# Tuning an antibody against an archaeal ASCH domain

The starting design is an antibody Fv that sits across a positively charged face of an ASCH domain-containing protein from a Candidatus Bathyarchaeota archaeon. Nothing here has been made or tested in a lab, so all structures and binding effects are predictions.

Target: MAGRKILRFKEKFKEDILSGRKTTTIRRYSKLKPGEIVRIEAGGEVIGEAEIRKVVRKEFKNLTVKDALSDGFKSLNDLKRMLQSLYGEIYEDDTLYIIEFKLLNIRRQY

Starting design: VH: QVQLVQSGAEVKKPGSSVKVSCKASGYSFNRDVINWVRQAPGQGLEWMGRILIESDITDYNGKFKGRVTITADKSTSTAYMELSSLRSEDTAVYYCARETVRSDNEDYWGQGTLVTVSS VL: DIVMTQTPLSLPVTPGEPASISCRSSKSVKDDDGNLDLYWYLQKPGQSPQLLIYQVSKRASGVPDRFSGSGSGTDFTLKISRVEAEDVGVYYCAQDVRPPVTFGGGTKVEIK

Predicted starting complex, target first:
Amino acid sequence: MAGRKILRFKEKFKEDILSGRKTTTIRRYSKLKPGEIVRIEAGGEVIGEAEIRKVVRKEFKNLTVKDALSDGFKSLNDLKRMLQSLYGEIYEDDTLYIIEFKLLNIRRQY
Amino acid sequence: QVQLVQSGAEVKKPGSSVKVSCKASGYSFNRDVINWVRQAPGQGLEWMGRILIESDITDYNGKFKGRVTITADKSTSTAYMELSSLRSEDTAVYYCARETVRSDNEDYWGQGTLVTVSS
Amino acid sequence: DIVMTQTPLSLPVTPGEPASISCRSSKSVKDDDGNLDLYWYLQKPGQSPQLLIYQVSKRASGVPDRFSGSGSGTDFTLKISRVEAEDVGVYYCAQDVRPPVTFGGGTKVEIK
């Protein structure tokens, strides 16, 4: 665990991550690379480790329904509202990083 | 063992371009990140940009916007940095460096390429 | 851009004595996930830079335990508990929270 970067999530995404409904996260910037192993935290708790599979850079206006589904949202509008809630002002031509990850192991808590 | 071997020193005239190569060996190049950093004589380190090779993402220092192009050739495991419209203040040693790897706590730097721009 | 300010610019040392180098960032180097992307490099005379410290305080592979990093917020310190002759060179702090990656101006450590 020492030396690994953390991907931190709100508690509400924990089940989506554990179930595989959420396999991406979207950040304003990322330097993560495919093959990198990270720790996953949700709600302040380490829930496991993941391998970074793919990183794609897109403008906000170019987000798709497929991007939303992979991020655990039912619609593109839901995704866009969440991003604006997290990051404040986001303009149509602002760039975002879509980070695909695959869980490798899960820390089961009592 | 990881090695990054750069192309040889170059002497250039103002207004021309230079393309420095960085050949990687001893690891899986395609998933790597290559940074380019330069150092003018007697000066500090200055980041120029980087390429996340598999992702095909480049990031540039805005100071060099429009003059720097960073590419990679997966078939030869070689990254390139091209700097155009050269000026005398571009005289520097140019380094390629494997990005600091957070999970295995190592990095690797090429030997440096001196580019001299003489007016 | 995040400006990294190092002090001192020059640090003459006596072998066996401690040394301390300060680095201050103009903005937080903590990303949205809580990772602190603050690094220290050493460039020995005639060599390429080499990583000493990552994530503020973690030593890179092969780095002796006389090197330690600390800090929080925008203020960071590299300490050498007992300087050896092989420790001479220029030390740089750097941040990689967001592009552009920026380095401090360097601290030249030399034997007095």

Antibody residues carry H: or L: for the heavy or light chain, and unprefixed residues belong to the target. Numbering is sequential along each chain.

On the light side, CDR-L1 lies against the target strand running from Ile6 to Arg8, while acidic side chains meet Lys5, Arg27 and Lys31. On the heavy side, CDR-H2 covers Val55, Arg57 and Tyr97. Both chains touch the target loop running from Tyr29 to Pro34. Each new design is built on the best so far, the working design, and compared with it.

## 1. What does H:D59Y do in CDR-H2?

Prediction: The design ranks lower, and the mutation is dropped.

H:Asp59 forms a salt bridge with Arg57 and a hydrogen bond with Tyr97. Tyrosine instead rests against Tyr29 and Tyr97 and hydrogen-bonds to the Ser30 backbone. Across the interface, L:Asp37 loses its salt bridge to Lys5. The new aromatic contacts apparently cannot make up for the lost charge pairing.

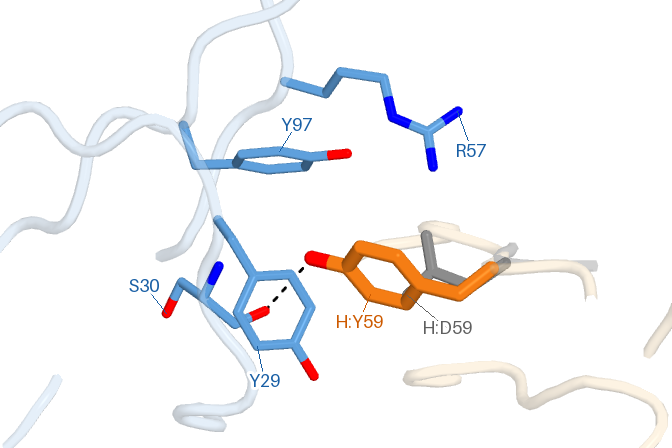
H:D59Y beside target Tyr29, Ser30, Arg57 and Tyr97, with the old side chain in gray, the new one in orange and the target in blue. Each close-up shows one of several predicted models, with close polar atoms joined by dashes; a bond that most other predictions lack is treated as absent in the text.

## 2. How does H:S55Y/L:K58N fare in CDR-H2 and CDR-L2?

Prediction: The modelled interaction gets weaker, so the pair is set aside.

H:Ser55 touches Val55 and hydrogen-bonds to its backbone. Tyrosine spreads over Pro34, Lys54 and Val55 but lacks that bond. L:Lys58 only grazes Ala2 and Gly3, and asparagine grazes just Gly3.

Elsewhere, L:Asp32 gains a salt bridge to Arg28, while H:Arg31 loses its bridge to Glu51 and H:Ile57 leaves Tyr97. This design alone cannot show which mutation is responsible.

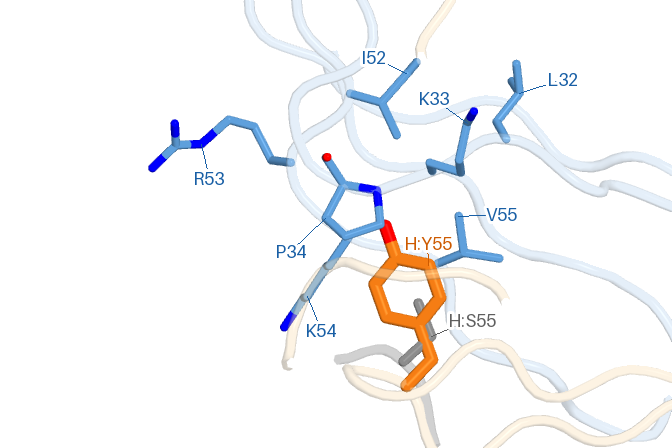
H:S55Y with target Pro34, Lys54, Val55 and their neighbours.

## 3. What happens with H:S55Y alone?

Prediction: The effect is negative, and serine stays.

The tyrosine again trades the backbone hydrogen bond for contact with Pro34 and Lys54. The same heavy-chain contacts with Glu51 and Tyr97 disappear. L:Asp32 again pairs with Arg28, although L:Arg98 now comes near that positive charge too. Tyrosine is enough to lower the ranking, perhaps because its bulk shifts the surrounding loops.

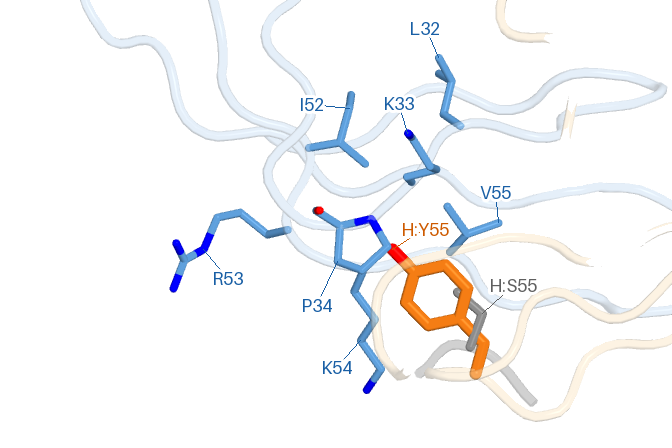
H:S55Y as a single mutation, with target Pro34, Lys54 and Val55.

## 4. And L:K58N alone?

Prediction: The ranking holds about level, and the working design is unchanged.

Lysine brushes Ala2 and Gly3 near the target's N-terminus, and asparagine brushes only Gly3. Neither has much to grip there. This points to the tyrosine as the main problem in design 2.

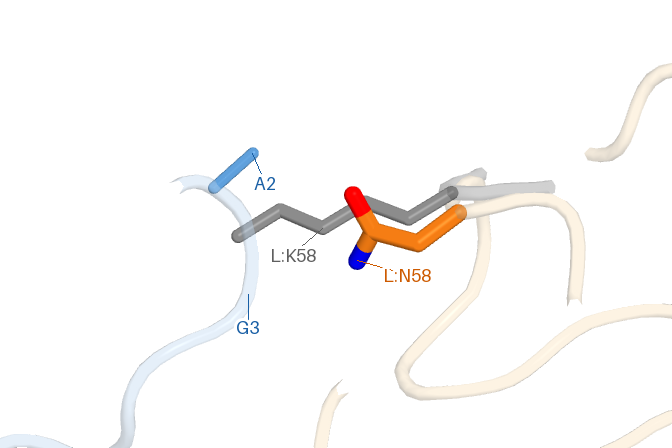
L:K58N next to target Ala2 and Gly3.

## 5. What does H:D104E change in CDR-H3?

Prediction: The modelled interaction stays much the same, and the mutation is not adopted.

H:Asp104 has no consistent partner. The longer glutamate approaches Glu36, another negative charge, so its extra reach offers little. H:Val101 gains contact with Glu36, while H:Ser55 no longer rests against Val55.

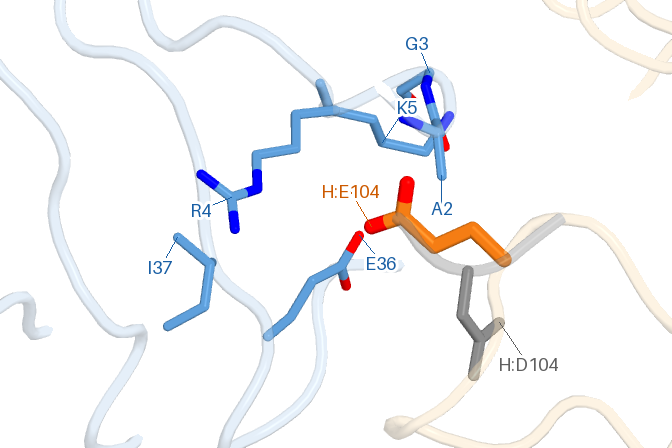
H:D104E with target Gly3, Lys5, Glu36 and nearby residues.

## 6. How does L:D33W play out in CDR-L1?

Prediction: The mutation is expected to reduce affinity and is discarded.

L:Asp33 lies along Ile6, Leu7 and Arg8, hydrogen-bonds with Arg8 in a network involving both backbones, and forms a salt bridge with Arg27. Tryptophan contacts Leu7, Arg27, Leu32 and Ile99 but supplies none of those polar bonds.

Its neighbours partly compensate, with L:Asp32 hydrogen-bonding to Arg27 and L:Asn35 to Arg8. However, L:Asn35 leaves Lys5 and the H:Arg31 bridge to Glu51 breaks. Hydrophobic surface seems a poor substitute for a well-placed carboxylate.

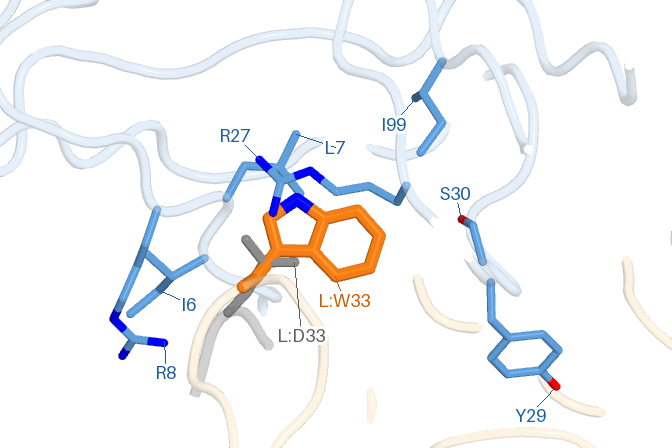
L:D33W among target Ile6, Leu7, Arg8, Arg27 and Ile99.

## 7. What about H:S103R in CDR-H3?

Prediction: The effect is roughly neutral, so serine remains.

Neither side chain holds a lasting contact with the target, which probably explains the tolerance. Around it, H:Val101 picks up Lys33 and Glu36, H:Asp59 hydrogen-bonds to Tyr29, and H:Ser55 loses its packing against Val55, all with little net effect.

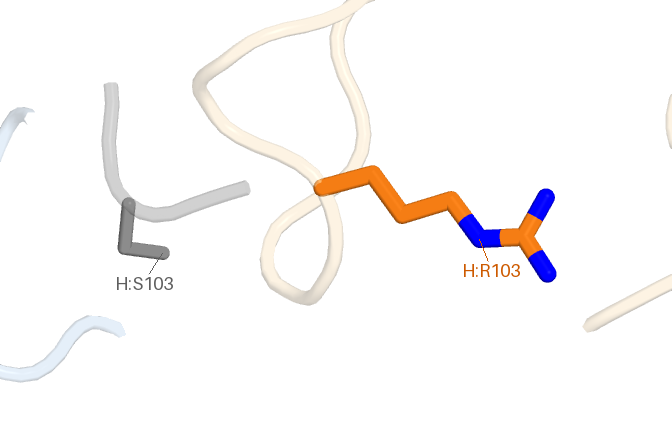
H:S103R, with the old binder overlaid on the new pose and no target residue near enough to draw.

## 8. What does H:S55T do in CDR-H2?

Prediction: The design ranks far lower and goes no further.

Threonine keeps the hydrogen bond to the Val55 backbone but not serine's packing against that residue. H:Leu52 gains contact with Lys33, Pro34 and Val55, and H:Ile57 loses Tyr97.

These changes do not readily explain so large a drop. Both tyrosine and threonine separate H:Ile57 from Tyr97, so added bulk here may disturb how CDR-H2 sits.

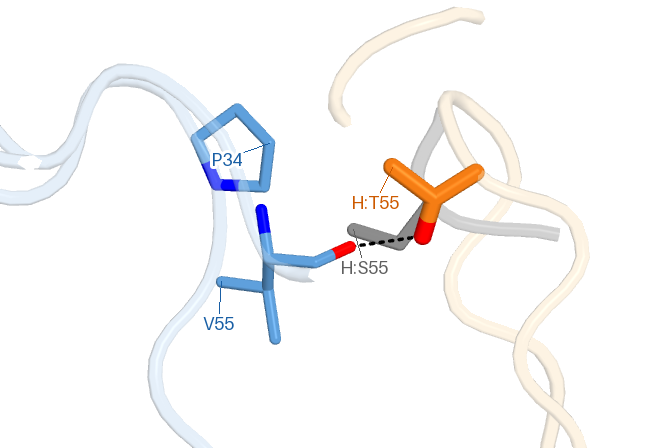
H:S55T beside target Pro34 and Val55.

## 9. How does L:D33Y fare in CDR-L1?

Prediction: The modelled interaction gets much weaker, and aspartate stays.

Tyrosine merely leans on Arg27. The salt bridge, the hydrogen bonds with Arg8 and the contact with Ile6 and Leu7 all vanish, while H:Ile57 gains a touch on Val56. As with tryptophan, a ring seems unable to stand in for the small acid.

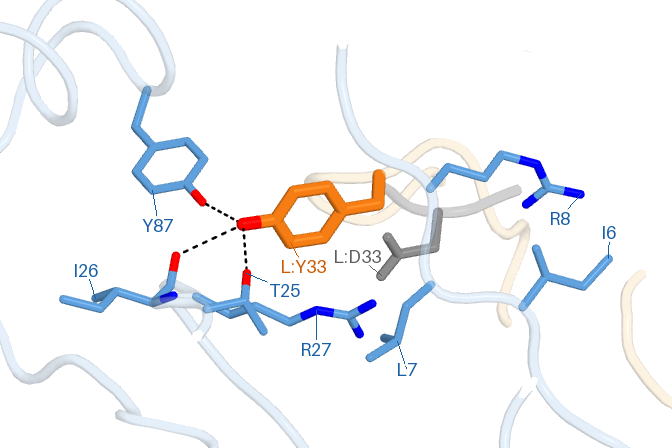
L:D33Y with target Ile6, Leu7, Arg8, Arg27 and Tyr87.

## 10. What comes of combining H:S55Y/L:L36T?

Prediction: The effect is strongly negative, and neither mutation is kept.

H:Tyr55 touches Pro34 and Lys54 but loses Val55 altogether. In CDR-L1, neither L:Leu36 nor its threonine replacement engages the target consistently. The backbone of L:Asp96 also loses its hydrogen bond to Lys31.

The drop exceeds that of H:S55Y alone, hinting that L:Leu36 helps shape its loop, but L:L36T is not tried separately.

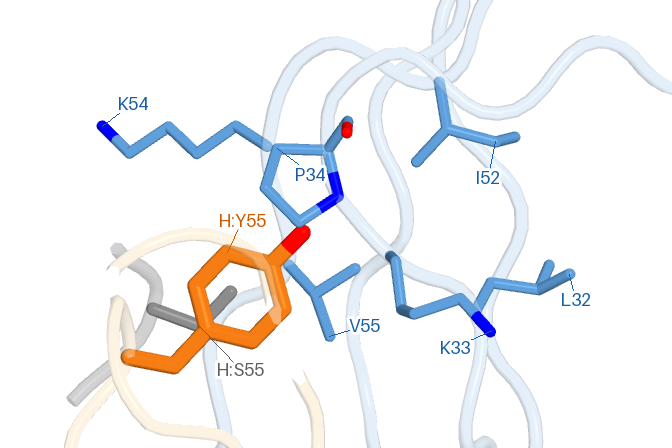
H:S55Y from the paired design, with target Pro34, Lys54 and Val55.

## 11. What does L:D37E change in CDR-L1?

Prediction: The design ranks higher and becomes the working design.

Both acids form salt bridges with Lys5 and Lys31. Glutamate's extra methylene may let it reach the lysines more comfortably. Tyr29 also gains a hydrogen bond from H:Asp59 and contact with L:Arg98.

The gain comes even though H:Arg50 approaches the like-charged Lys31, L:Asp96 loses its backbone bond to that lysine, and H:Ser55 stops packing against Val55.

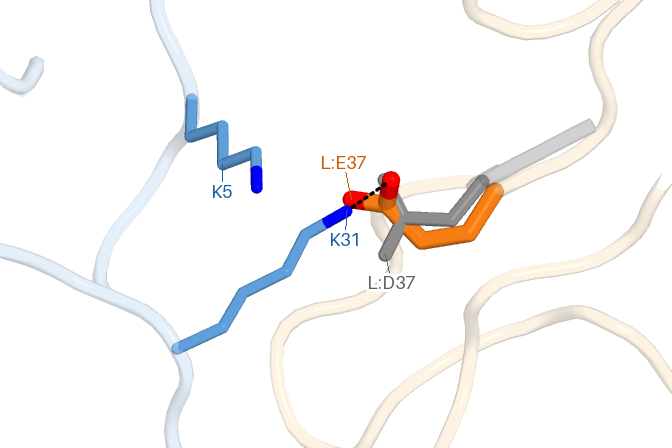
L:D37E with target Lys5 and Lys31.

## 12. How does H:N105D/L:D32E fare in CDR-H3 and CDR-L1?

Prediction: The pair is expected to enhance affinity, and both mutations join L:D37E in the working design.

At this stage, L:Asp32 forms a salt bridge with Arg28. Glutamate gives that up to lie against Arg27 and Tyr87, hydrogen-bonding to Tyr87 and the Arg28 backbone. H:Asn105 and its aspartate replacement both lack a regular target partner.

The visible changes centre on the glutamate, but added negative charge could also suit this basic surface. The credit belongs to the pair.

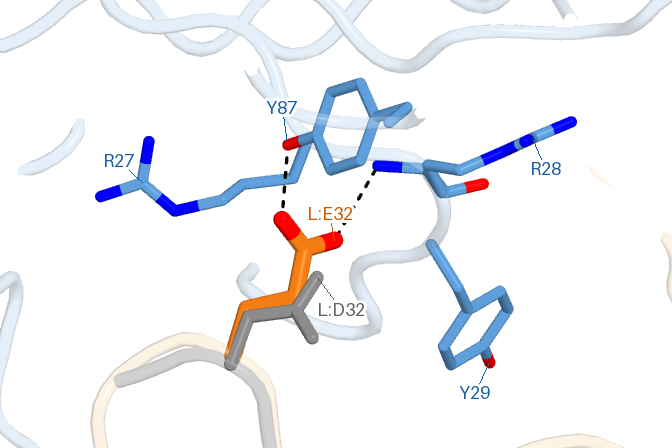
L:D32E with target Arg27, Arg28, Tyr29 and Tyr87.

## 13. What does H:D104E do in this new background?

Prediction: The ranking hardly moves, and aspartate is retained.

H:Asp104 now touches Gly3 and sits near the negative Glu36. Glutamate only skims Gly3 and Lys5, and H:Val101 loses Lys33. Relief from repulsion may offset the looser contact. In neither background does the longer acid help.

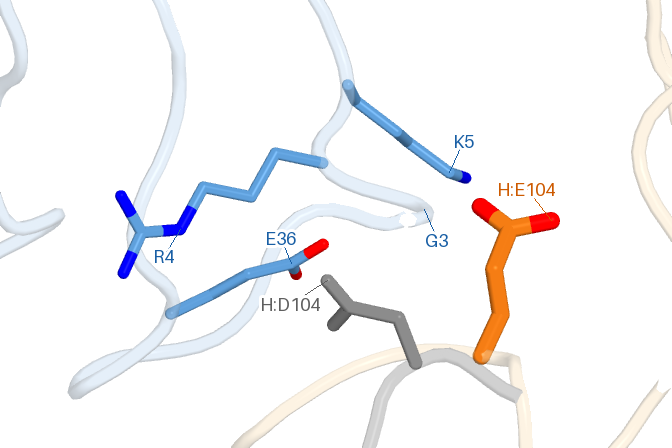
H:D104E with target Gly3, Arg4, Lys5 and Glu36.

## 14. What about the framework mutation L:Y54S?

Prediction: No clear change in affinity is expected, so the working design keeps tyrosine.

L:Tyr54 rests on Gly3, and serine loses that contact. Meanwhile, H:Asp104 no longer sits close to Glu36. As in design 4, contact with the target's N-terminal end appears to count for little.

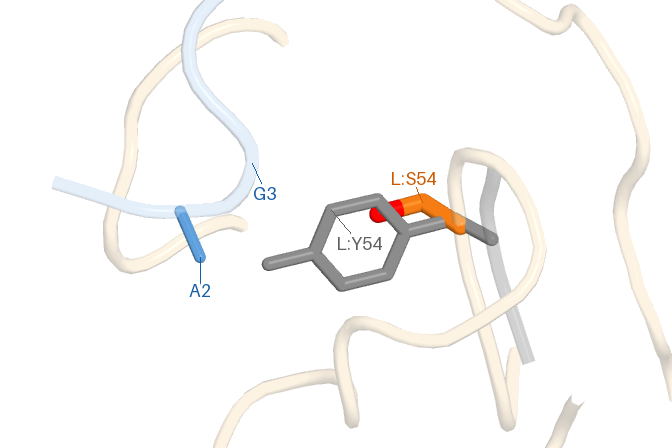
L:Y54S near target Ala2 and Gly3.

## 15. How does L:D33E play out in CDR-L1?

Prediction: The design falls far down the ranking, and the mutation is rejected.

Glutamate keeps aspartate's contact with Ile6 and Leu7, its hydrogen bonds with Arg8 and its salt bridge with Arg27. The losses lie elsewhere, as L:Glu32 comes off Arg27 and H:Val101 leaves Lys33 and Glu36.

The residue's own contacts do not explain the drop. Fitting a longer chain to the same partners may displace the rest of the antibody. Together with the aromatic variants, this suggests that the site needs aspartate's compact shape.

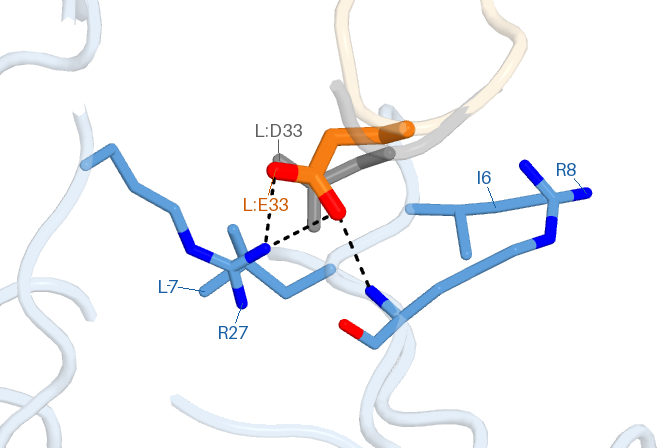
L:D33E against target Ile6, Leu7, Arg8 and Arg27.

## 16. What does H:V33T do in CDR-H1?

Prediction: The modelled interaction gets stronger, and the mutation is carried forward.

H:Val33 presses against Lys33, whereas the similarly sized threonine makes only glancing contact. H:Glu99 now forms a salt bridge with that lysine, perhaps because a hydroxyl makes the surroundings friendlier to charge.

H:Ile57 also settles against Val55, L:Asp96 regains its backbone bond to Lys31, and the like-charge encounter between H:Arg50 and Lys31 eases.

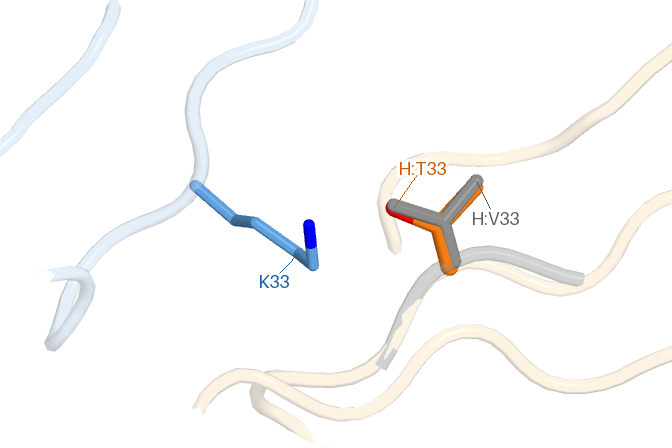
H:V33T beside target Lys33.

## The resulting antibody

The best design overall is design 16, carrying H:V33T/H:N105D/L:D32E/L:D37E. It ranks far higher than the start, and its interface is predicted with confidence.

Final design: VH: QVQLVQSGAEVKKPGSSVKVSCKASGYSFNRDTINWVRQAPGQGLEWMGRILIESDITDYNGKFKGRVTITADKSTSTAYMELSSLRSEDTAVYYCARETVRSDDEDYWGQGTLVTVSS VL: DIVMTQTPLSLPVTPGEPASISCRSSKSVKDEDGNLELYWYLQKPGQSPQLLIYQVSKRASGVPDRFSGSGSGTDFTLKISRVEAEDVGVYYCAQDVRPPVTFGGGTKVEIK

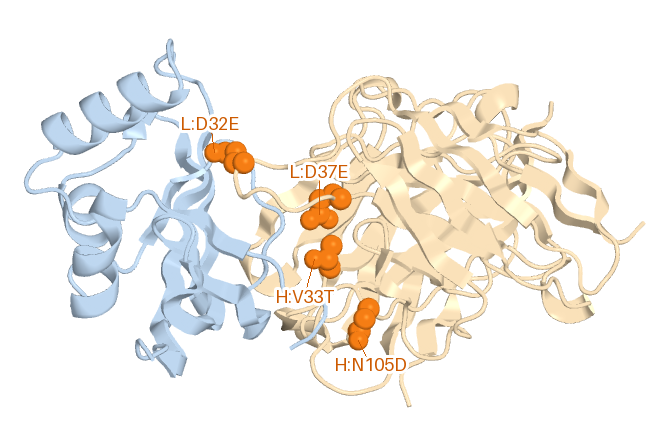
The whole final complex, with the target in pale blue, the antibody in pale orange and the mutated side chains as orange spheres.

## What this target wants

The predictions favor acidic side chains of the right length facing the target's lysines and arginines. In CDR-L1, that means aspartate at L:33 for Arg8 and Arg27, and glutamate at L:37 for Lys5 and Lys31. Glutamate at L:32 reaches Tyr87 and the Arg28 backbone, and is favored in combination with aspartate at H:105. L:Asn35 and L:Asp96, though never varied, hold the Ile6 backbone and Lys31.

On the heavy chain, the models prefer aspartate at H:59 for Arg57, a small serine at H:55, and polar threonine at H:33, which accompanies the pairing of H:Glu99 with Lys33. H:Ile57 supplies hydrophobic contact with Val55 and Tyr97. The substitutions tried at H:103, H:104, L:54 and L:58 make little difference.

The predictions argue against aromatic rings at L:33, H:55 and H:59, and against assuming that a conservative swap is safe. An extra methylene is favored at L:37 but costly at L:33, and even an added methyl is poorly tolerated at H:55.